# A nanobody against a LysR family substrate-binding domain

The target was a LysR family substrate-binding domain-containing protein from Actinomycetes, and the sequence used may be just one domain of it.

Target sequence: MRLSDRRVHSFDFADPYVGLADGSSDVAFVRPPLLMQDWLGIETLFVEPRVLVVSANSPLAELSEVSVERVTDEFFVARKAPENWRNYWLAAESRQGEPVRVGAEVATVDECFEAILAERGVAFSQASTQRFYSRPSLAFVPVTDIPPTALSIAWRTDVDSASVRDFIDIARAVASFHTVPGAWSTKPYAPSGEDVRRTTG

Starting nanobody (VHH), 118 residues: QVQLQESGGGLVQAGGSLRLSCAASGSTSSILATGWYRQAPGKEREFVAAISVEGGTNYADSVKGRFTISRDNAKNTVYLQMNSLKPEDTAVYYCAVLSILDLTRLYWGQGTQVTVSS

In silico complex, binder last:
């Protein structure tokens, strides 16, 4: 399938290869971890910290940062995803053997936000989530003690396509922005007494 | 949907300059990056330059130092300043956007002709 033929899709956590594995995509943005494949080309665009996503009404929203230990007793939103990908985004290996308390399982980013707003749990995400998926009712708290995460562009090496090359070339402009200090602010603003319910466009 | 309109093409002598414009309309808040590509007759389309919404840039080696990409957020317009033009730069120039609404494809303009005479 050529890149130009794809329809707009919601994110689906069940497939970390974003259609690359079954050939429904020839190029995609991907997040770790991915298992090595002989057909997989991959280039890391940038690396960014991970953050905790909570309801703006949560006491956690008032913190300037958190450790994993600080939130081990919280319920977490888990991704309906392959076990390695699910555990990565739960930071399971950073919990010193403490089990994860799961309050919801979700298939998409939008379902994740709905679960958080319904106070069924909190979630770890990449810092850039705040920029692209900002909601006044969500807060994003820096996490101090889990590894940063990569955003990568990936493609099938067994496909030679002008559309794939075009897509990769424009995506690299995104990478060069992230080499500038302070380009991605992850510090959440504190909830205020003002009621700001709508997103300004 | 994002709609793109290129302008600024034309005929210029070698060593001269042109500025191309790519004006965007519609769902412009969804744009993550805008790029310029070019295609000469009988050749594959090739990348020229791109700029992200945050100001990051990427240039093809063949144009580095001669071309500058920039944007005007108030006008939703991306510019390509082309200096020290060579006959090899003759092509139809297309702008394209990467939109968060569909991360699987680019949205293309219709193109503008640039002809560099010796």
């Amino acid at each position: 399938m050529r890149l130009s033929d794809r329809r707009v899709h919601s994110f689906d956590f069940a497939d970390p290869y974003v259609g690359l594995a079954d050939g429904s995509s020839d190029v995609a943005f991907v997040r770790p971890p991915l298992l090595m494949q002989d057909w997989l080309g991959i280039e890391t665009l940038f690396v960014e910290p991970r953050v905790l996503v909570v309801s703006a009404n949560s006491p956690l929203a008032e913190l300037s940062e958190v450790s994993v230990e600080r939130v081990t007793d919280e319920f977490f939103v888990a991704r309906k995803a392959p076990e390695n990908w699910r555990n990565y985004w739960l930071a399971a290996e950073s919990r010193q053997g403490e089990p994860v308390r799961v309050g919801a399982e979700v298939a998409t980013v939008d379902e994740c936000f709905e679960a958080i707003l319904a106070e069924r749990g909190v979630a770890f995400s990449q810092a850039s989530t705040q920029r692209f998926y900002s909601r006044p009712s969500l807060a994003f708290v820096p996490v101090t003690d889990i590894p940063p995460t990569a955003l990568s562009i990936a493609w099938r090496t067994d496909v030679d396509s002008a559309s794939v090359r075009d897509f990769i070339d424009i995506a690299r402009a995104v990478a060069s922005f992230h080499t500038v200090p302070g380009a991605w602010s992850t510090k959440p603003y504190a909830p205020s007494g003002e009621d700001v319910r709508r997103t300004t466009g | 949907q994002v709609q793109l309109q290129e302008s600024g093409g034309g005929l210029v002598q070698a060593g001269g300059s042109l500025r191309l414009s790519c004006a965007a309309s519609g769902s412009t808040s969804s744009i993550l990056a805008t790029g310029w590509y070019r295609q000469a007759p009988g050749k594959e389309r090739e990348f020229v330059a791109a700029i992200s919404v945050e100001g990051g840039t990427n240039y093809a080696d063949s144009v580095k130092g001669r071309f500058t990409i920039s944007r005007d957020n108030a006008k939703n317009t991306v510019y390509l300043q082309m200096n020290s033009l060579k006959p090899e730069d003759t092509a139809v120039y297309y702008c394209a956007v990467l939109s968060i609404l569909d991360l699987t494809r680019l949205y293309w303009g219709q193109g503008t002709q640039v002809t560099v005479s010796s």

The site on the target combined a helical stretch from Arg165 to His178, the strand residue Phe29, and nearby Arg131 and Phe132. Residues are numbered sequentially along each chain, not by an antibody scheme. All structures and binding outcomes here were computed, and none was measured.

Initially, the binder's CDR3 residues Leu98 and Leu106 lay against target Phe167 and Ile170, while its CDR1 Leu32 touched target Phe132. Framework Glu44 and Arg45 formed salt bridges with target Arg165 and Asp166, respectively. Each mutant was built on the best design so far, called the baseline, and compared with it.

## CDR3 and the surface around target Phe29

The first mutant combined S52R in CDR2 with L103I in CDR3, and the modelled interface deteriorated sharply. Binder Ser52 had rested on target Ala173 and Val174, and binder Leu103 on target Phe29. The mutant could not be placed reliably, so neither the long arginine nor the branched isoleucine could be singled out.

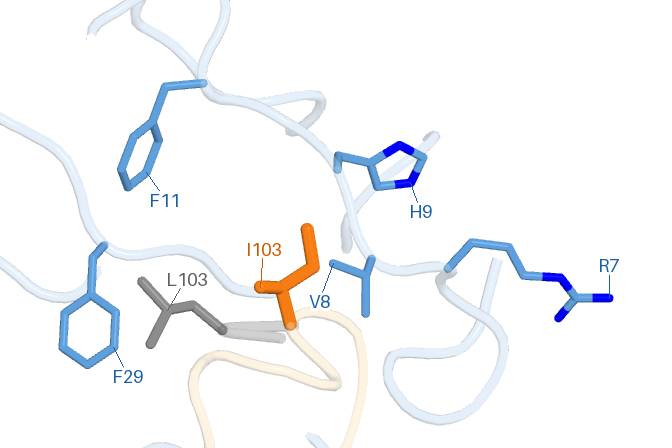
L103I, with the mutant laid onto the earlier pose near target His9, Phe11 and Phe29, showing the old side chain in gray, the new one in orange and target residues in blue. Dashes in these pictures mark polar contacts in a single prediction; a bond that most other predictions lack is treated as absent in the text.

V97I in CDR3 was predicted to be harmless but no help. Either side chain only grazed target Ile170, so the extra carbon apparently found little to do. Elsewhere, binder Glu54 stopped packing against target Arg131. The edit was not kept.

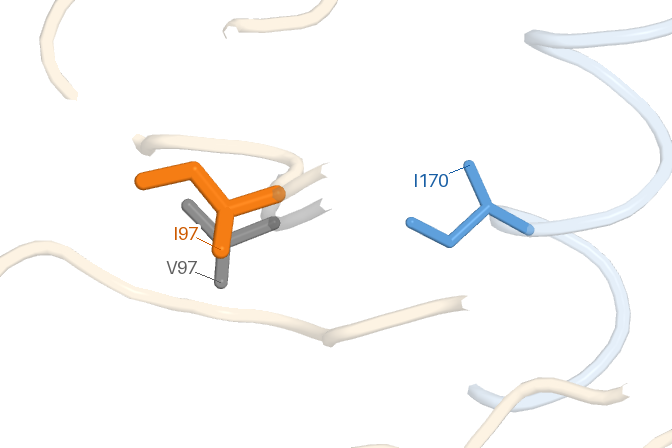
V97I beside target Ile170.

With L103G and R105K, both in CDR3, the modelled interface improved, and this mutant became the baseline. Glycine gave up leucine's packing on target Phe29 and only skimmed that strand, while lysine, like arginine, hardly reached target Phe167.

The pose shifted. Binder Leu32 moved from target Phe132 to Phe29, binder Ile100 also reached target Phe29, and binder Leu98 gained target Ala171. Binder Glu54 lost its salt bridge to target Arg131. Removing a side chain may have let other hydrophobic groups settle in, although neither edit was tested alone.

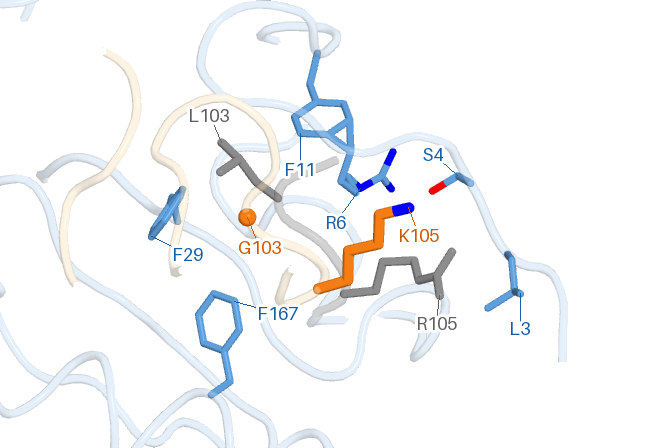
L103G and R105K with target Arg6, Phe11, Phe29 and Phe167.

The neighbouring CDR3 edit T104G was predicted to stabilize the complex and was carried forward. Threonine had brushed target Val27 and Phe167, and glycine brushed Phe29 and Phe167. Meanwhile, binder Leu32 regained target Phe132. Since glycine added no packing of its own, the benefit probably came from extra room or backbone freedom in the loop.

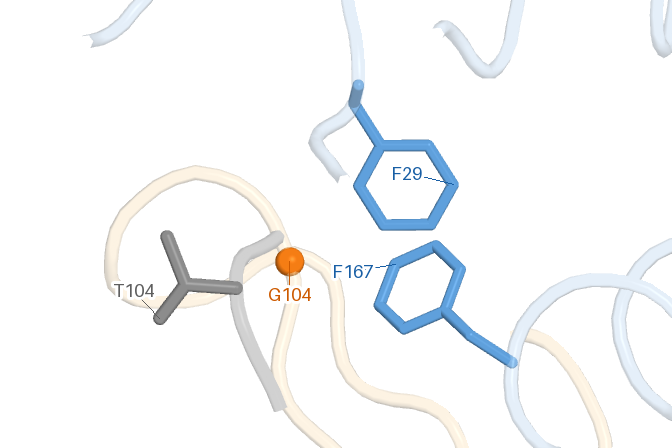
T104G near target Phe29 and Phe167, with the old binder laid onto the new pose.

A33V in CDR1 together with G104D was far inferior by the score. Valine kept alanine's contact with target Ile170, and aspartate made a hydrogen bond to target Ser25. However, the pose moved, and although binder Tyr37 gained target Ile170, binder Ile100 left target Phe29. A charge beside these aromatic rings may have been costly, but the valine could also have contributed.

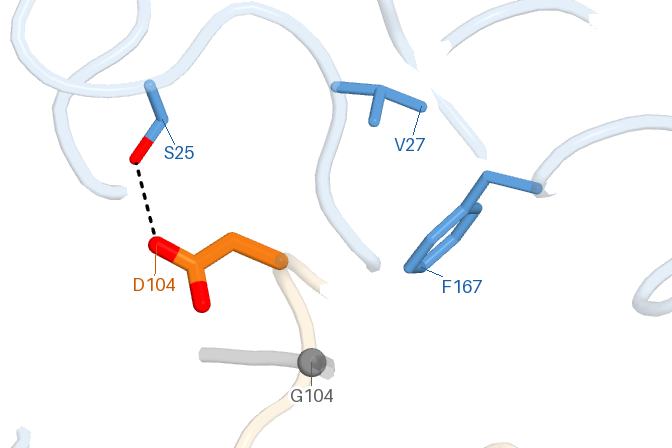
G104D near target Ser25, Val27 and Phe167, with the old binder laid onto the new pose.

## CDR1, CDR2 and the target helix

S29T in CDR1 left the modelled interface essentially unchanged and was dropped. Both serine and threonine sat at the fringe, scarcely touching target Arg131 and Phe132, where an added methyl group seemed to matter little.

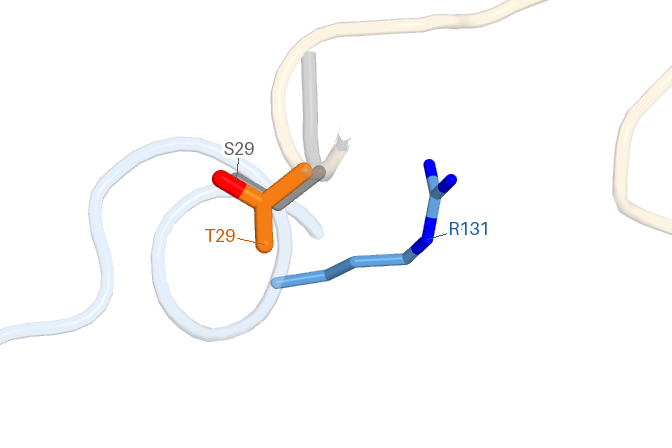
S29T beside target Arg131.

G35F, at the end of CDR1, was predicted to be very harmful. Glycine had been in marginal contact with target Ile170, and the mutant had no dependable pose. A phenyl ring probably could not fit between the nanobody's body and the target helix.

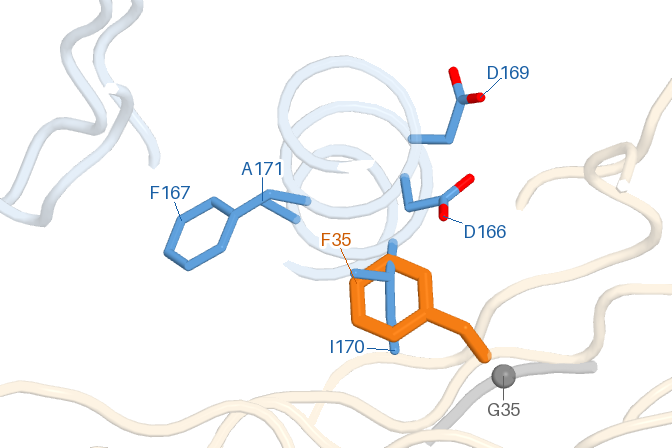
G35F, with the mutant laid onto the earlier pose near target Asp166, Phe167 and Ile170.

For S52N in CDR2, the prediction was neutral, and the baseline stood. Serine had packed against target Val174. Asparagine instead hydrogen-bonded to target Ser176 and the Ala173 backbone, and touched target Phe177. Binder Tyr37 gained a hydrogen bond too, but binder Thr57 and Asn58 lost theirs, and binder Ala50 left target Ile170. The gains and losses apparently cancelled.

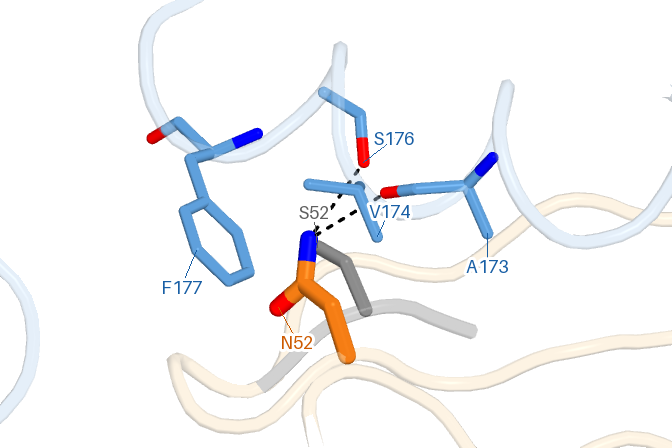
S52N among target Ala173, Val174, Ser176 and Phe177.

The CDR1 pair S30G and L32F was superior by the score and became the baseline. Binder position 30 stayed peripheral, just grazing target Phe132. Leu32 had touched target Phe29 and Phe132, whereas the new ring lay among target Phe29, Leu45, Phe46, Leu151, Val174 and His178.

Binder Ala33 also gained target Val174, binder Phe47 gained target Ala173, and binder Asn58 moved its hydrogen bond from the target's Asp169 backbone to that of Ala173. Better filling of a hydrophobic pocket was the likeliest explanation, though L32F was never tested without S30G.

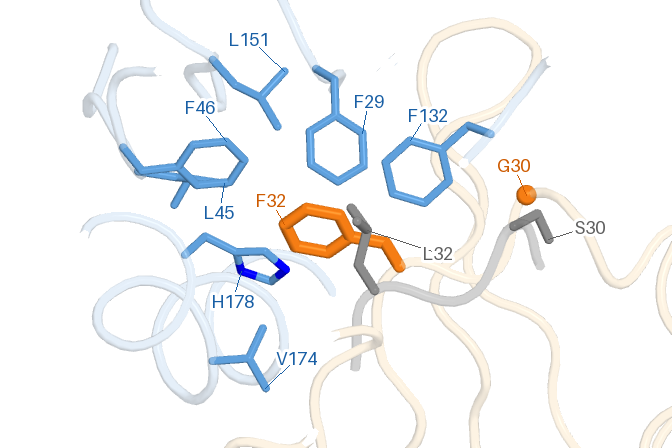
L32F and S30G with target Phe29, Leu45, Phe46, Phe132, Leu151, Val174 and His178.

A33W with the CDR3 edit S99F made the modelled interface deteriorate badly. Alanine had met target Ile170 and Val174, but tryptophan kept only Val174. Ser99 had been close to target Phe29, while its replacement found no lasting partner. The pose shifted, and despite new contacts elsewhere, binder Phe32 lost target Phe29, Leu45 and Leu151. The added bulk seemed to lever that ring out of its pocket.

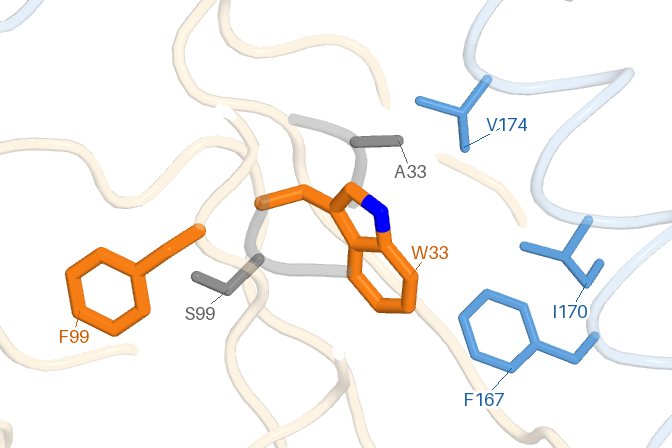
A33W and S99F with target Phe167, Ile170 and Val174.

A mutant carrying F32Y and S52N was about level by the score and was not adopted. Tyrosine kept target Phe29 and Val174 and hydrogen-bonded to the target's Ala171 backbone, but gave up the rest of the pocket. Asparagine kept serine's contact with target Val174, bonded to its backbone and reached target Phe177. The polar gains may have offset the lost packing.

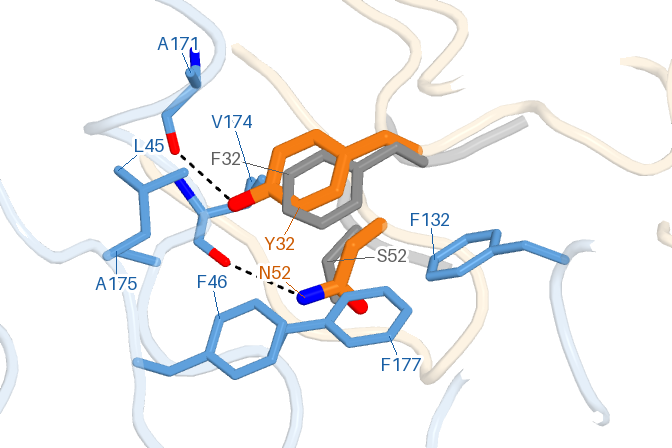
F32Y and S52N with target Leu45, Phe46, Ala171, Val174 and Phe177.

N58A in CDR2 was predicted to make little difference, so asparagine stayed. Alanine still packed against target Ala173 but could not hydrogen-bond to its backbone. That bond was evidently worth little, perhaps because water could replace it.

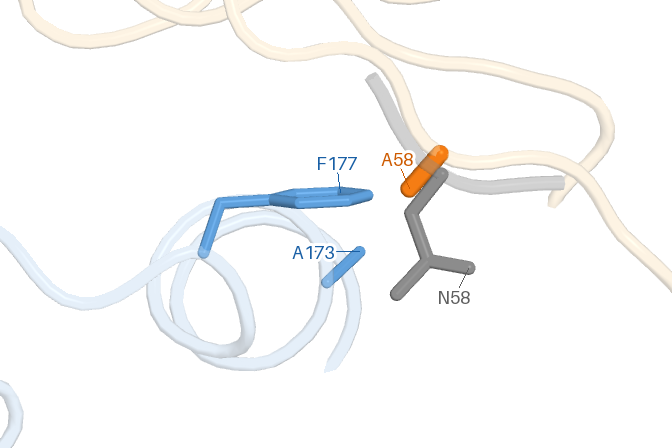
N58A near target Ala173 and Phe177.

## The hydrophobic centre and its rim

L98R in CDR3 was predicted to destabilize the complex severely. Leucine had nestled among target Phe29, Phe167, Ile170 and Ala171, and with arginine no convincing pose emerged. A long, charged side chain was presumably hard to bury in such a nonpolar patch.

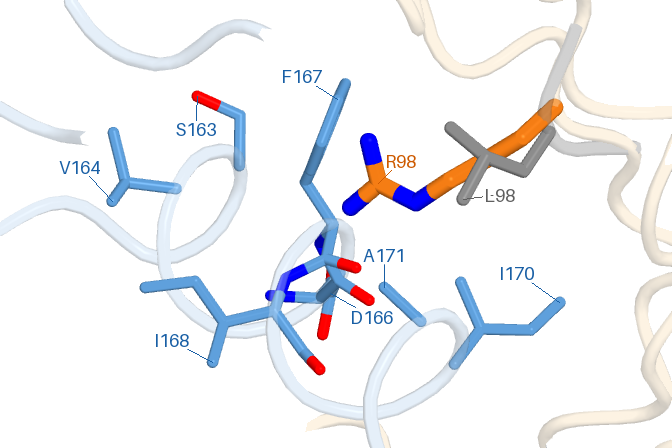
L98R, with the mutant laid onto the earlier pose near target Asp166, Phe167, Ile170 and Ala171.

Combining I51V in CDR2 with G104F gave a mutant that was much inferior by the score. Binder Ile51 had only grazed target Val174, and binder Gly104 target Phe29 and Phe167. The mutant's placement was too uncertain to read contacts from. Crowding by the ring would fit the earlier preference for glycine at 104, but I51V was not ruled out.

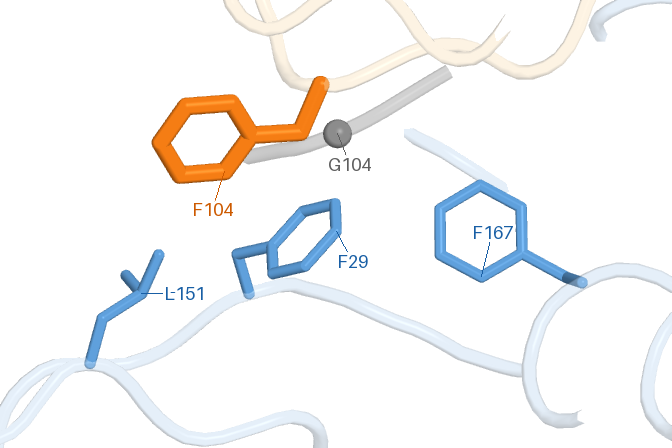
G104F near target Phe29, Leu151 and Phe167.

F32R in CDR1 was predicted to be strongly harmful. Of the pocket residues that phenylalanine had touched, arginine kept only target Val174. It lay against target Phe132, close to the like charge of target Arg131, and the pose shifted. Lost hydrophobic burial and charge repulsion probably both contributed.

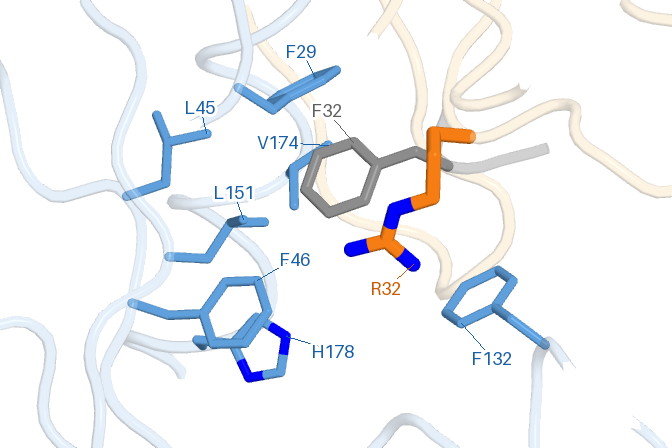
F32R with target Phe29, Leu45, Phe46, Phe132, Leu151, Val174 and His178.

Under the CDR3 edits I100W and G103L, the modelled interface deteriorated greatly. In the baseline, binder Ile100 packed against target Phe29, Phe132 and Leu151, and binder Gly103 made a backbone-to-backbone hydrogen bond with target Phe29. The mutant had no trustworthy pose. Either larger side chain could have disrupted this close fit.

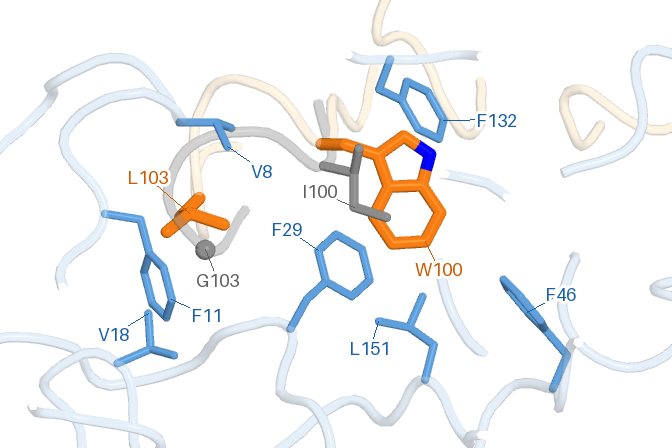
I100W and G103L with target Phe11, Phe29, Phe46, Phe132 and Leu151.

E54T in CDR2 with L101V in CDR3 was predicted to be harmless, without enough benefit to be kept. Glutamate had hardly touched target His178, while threonine hydrogen-bonded to the target's Phe177 backbone. Valine preserved leucine's contact with target Tyr133. Both positions appeared to be tolerant parts of the rim.

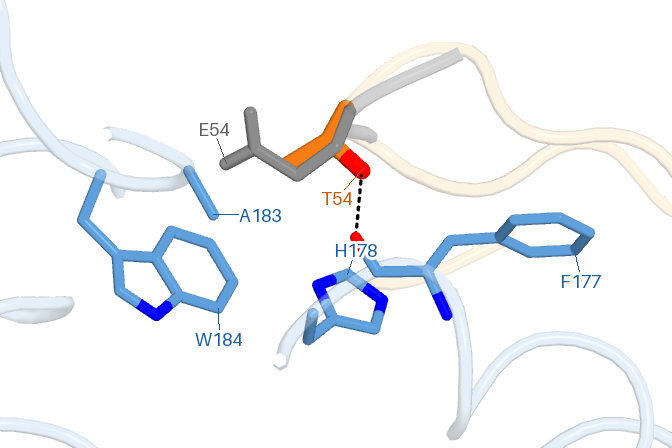
E54T near target Phe177 and His178.

S52R paired with L98M was predicted to destabilize the complex considerably. Arginine still touched target Val174, and methionine kept leucine's partners, target Phe29, Phe167, Ile170 and Ala171, so the local contacts did not explain the result. The pose shifted: binder Phe32 lost target His178, binder Ala33 lost target Ile170, and binder Tyr37 lost its hydrogen bond to target Asp166. Both mutants containing S52R fared poorly, which cast suspicion on it without isolating it.

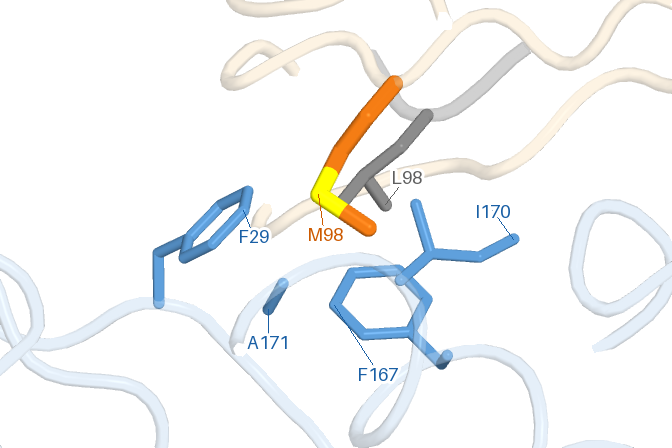
L98M among target Phe29, Phe167, Ile170 and Ala171.

## The interface as a whole

The best design carried S30G, L32F, L103G, T104G and R105K. It was far superior to the starting nanobody by the score, and its interface was predicted with confidence.

Final sequence: QVQLQESGGGLVQAGGSLRLSCAASGSTSGIFATGWYRQAPGKEREFVAAISVEGGTNYADSVKGRFTISRDNAKNTVYLQMNSLKPEDTAVYYCAVLSILDGGKLYWGQGTQVTVSS

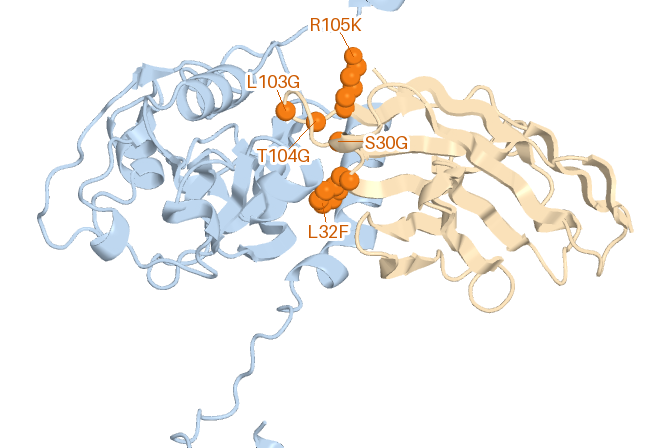
The final complex, with the target in pale blue, the binder in pale orange and side chains that differ from the start as orange spheres.

The predictions favored a hydrophobic centre built around target Phe29 and the helix face bearing Phe167, Ile170 and Val174. On the binder, this meant an aromatic ring at 32, with phenylalanine reaching target Leu45, Phe46 and Leu151 and tyrosine also tolerated, supported by aliphatic Leu98 and Ile100. They also favored glycines at binder 103 and 104, where the loop approached the target's Phe29 strand closely enough for a backbone hydrogen bond. Framework Tyr37 and Arg45 held target Asp166 in the final model, although neither was edited.

The predictions argued against arginine at binder 32 or 98 and a large ring at 35. Less certainly, because the edits came in pairs, they disfavored extra bulk at 33, 99, 100, 103 and 104, and arginine at 52. Adding or removing hydrogen bonds at the rim changed little. What the models rewarded was close nonpolar packing, with small residues leaving room for it.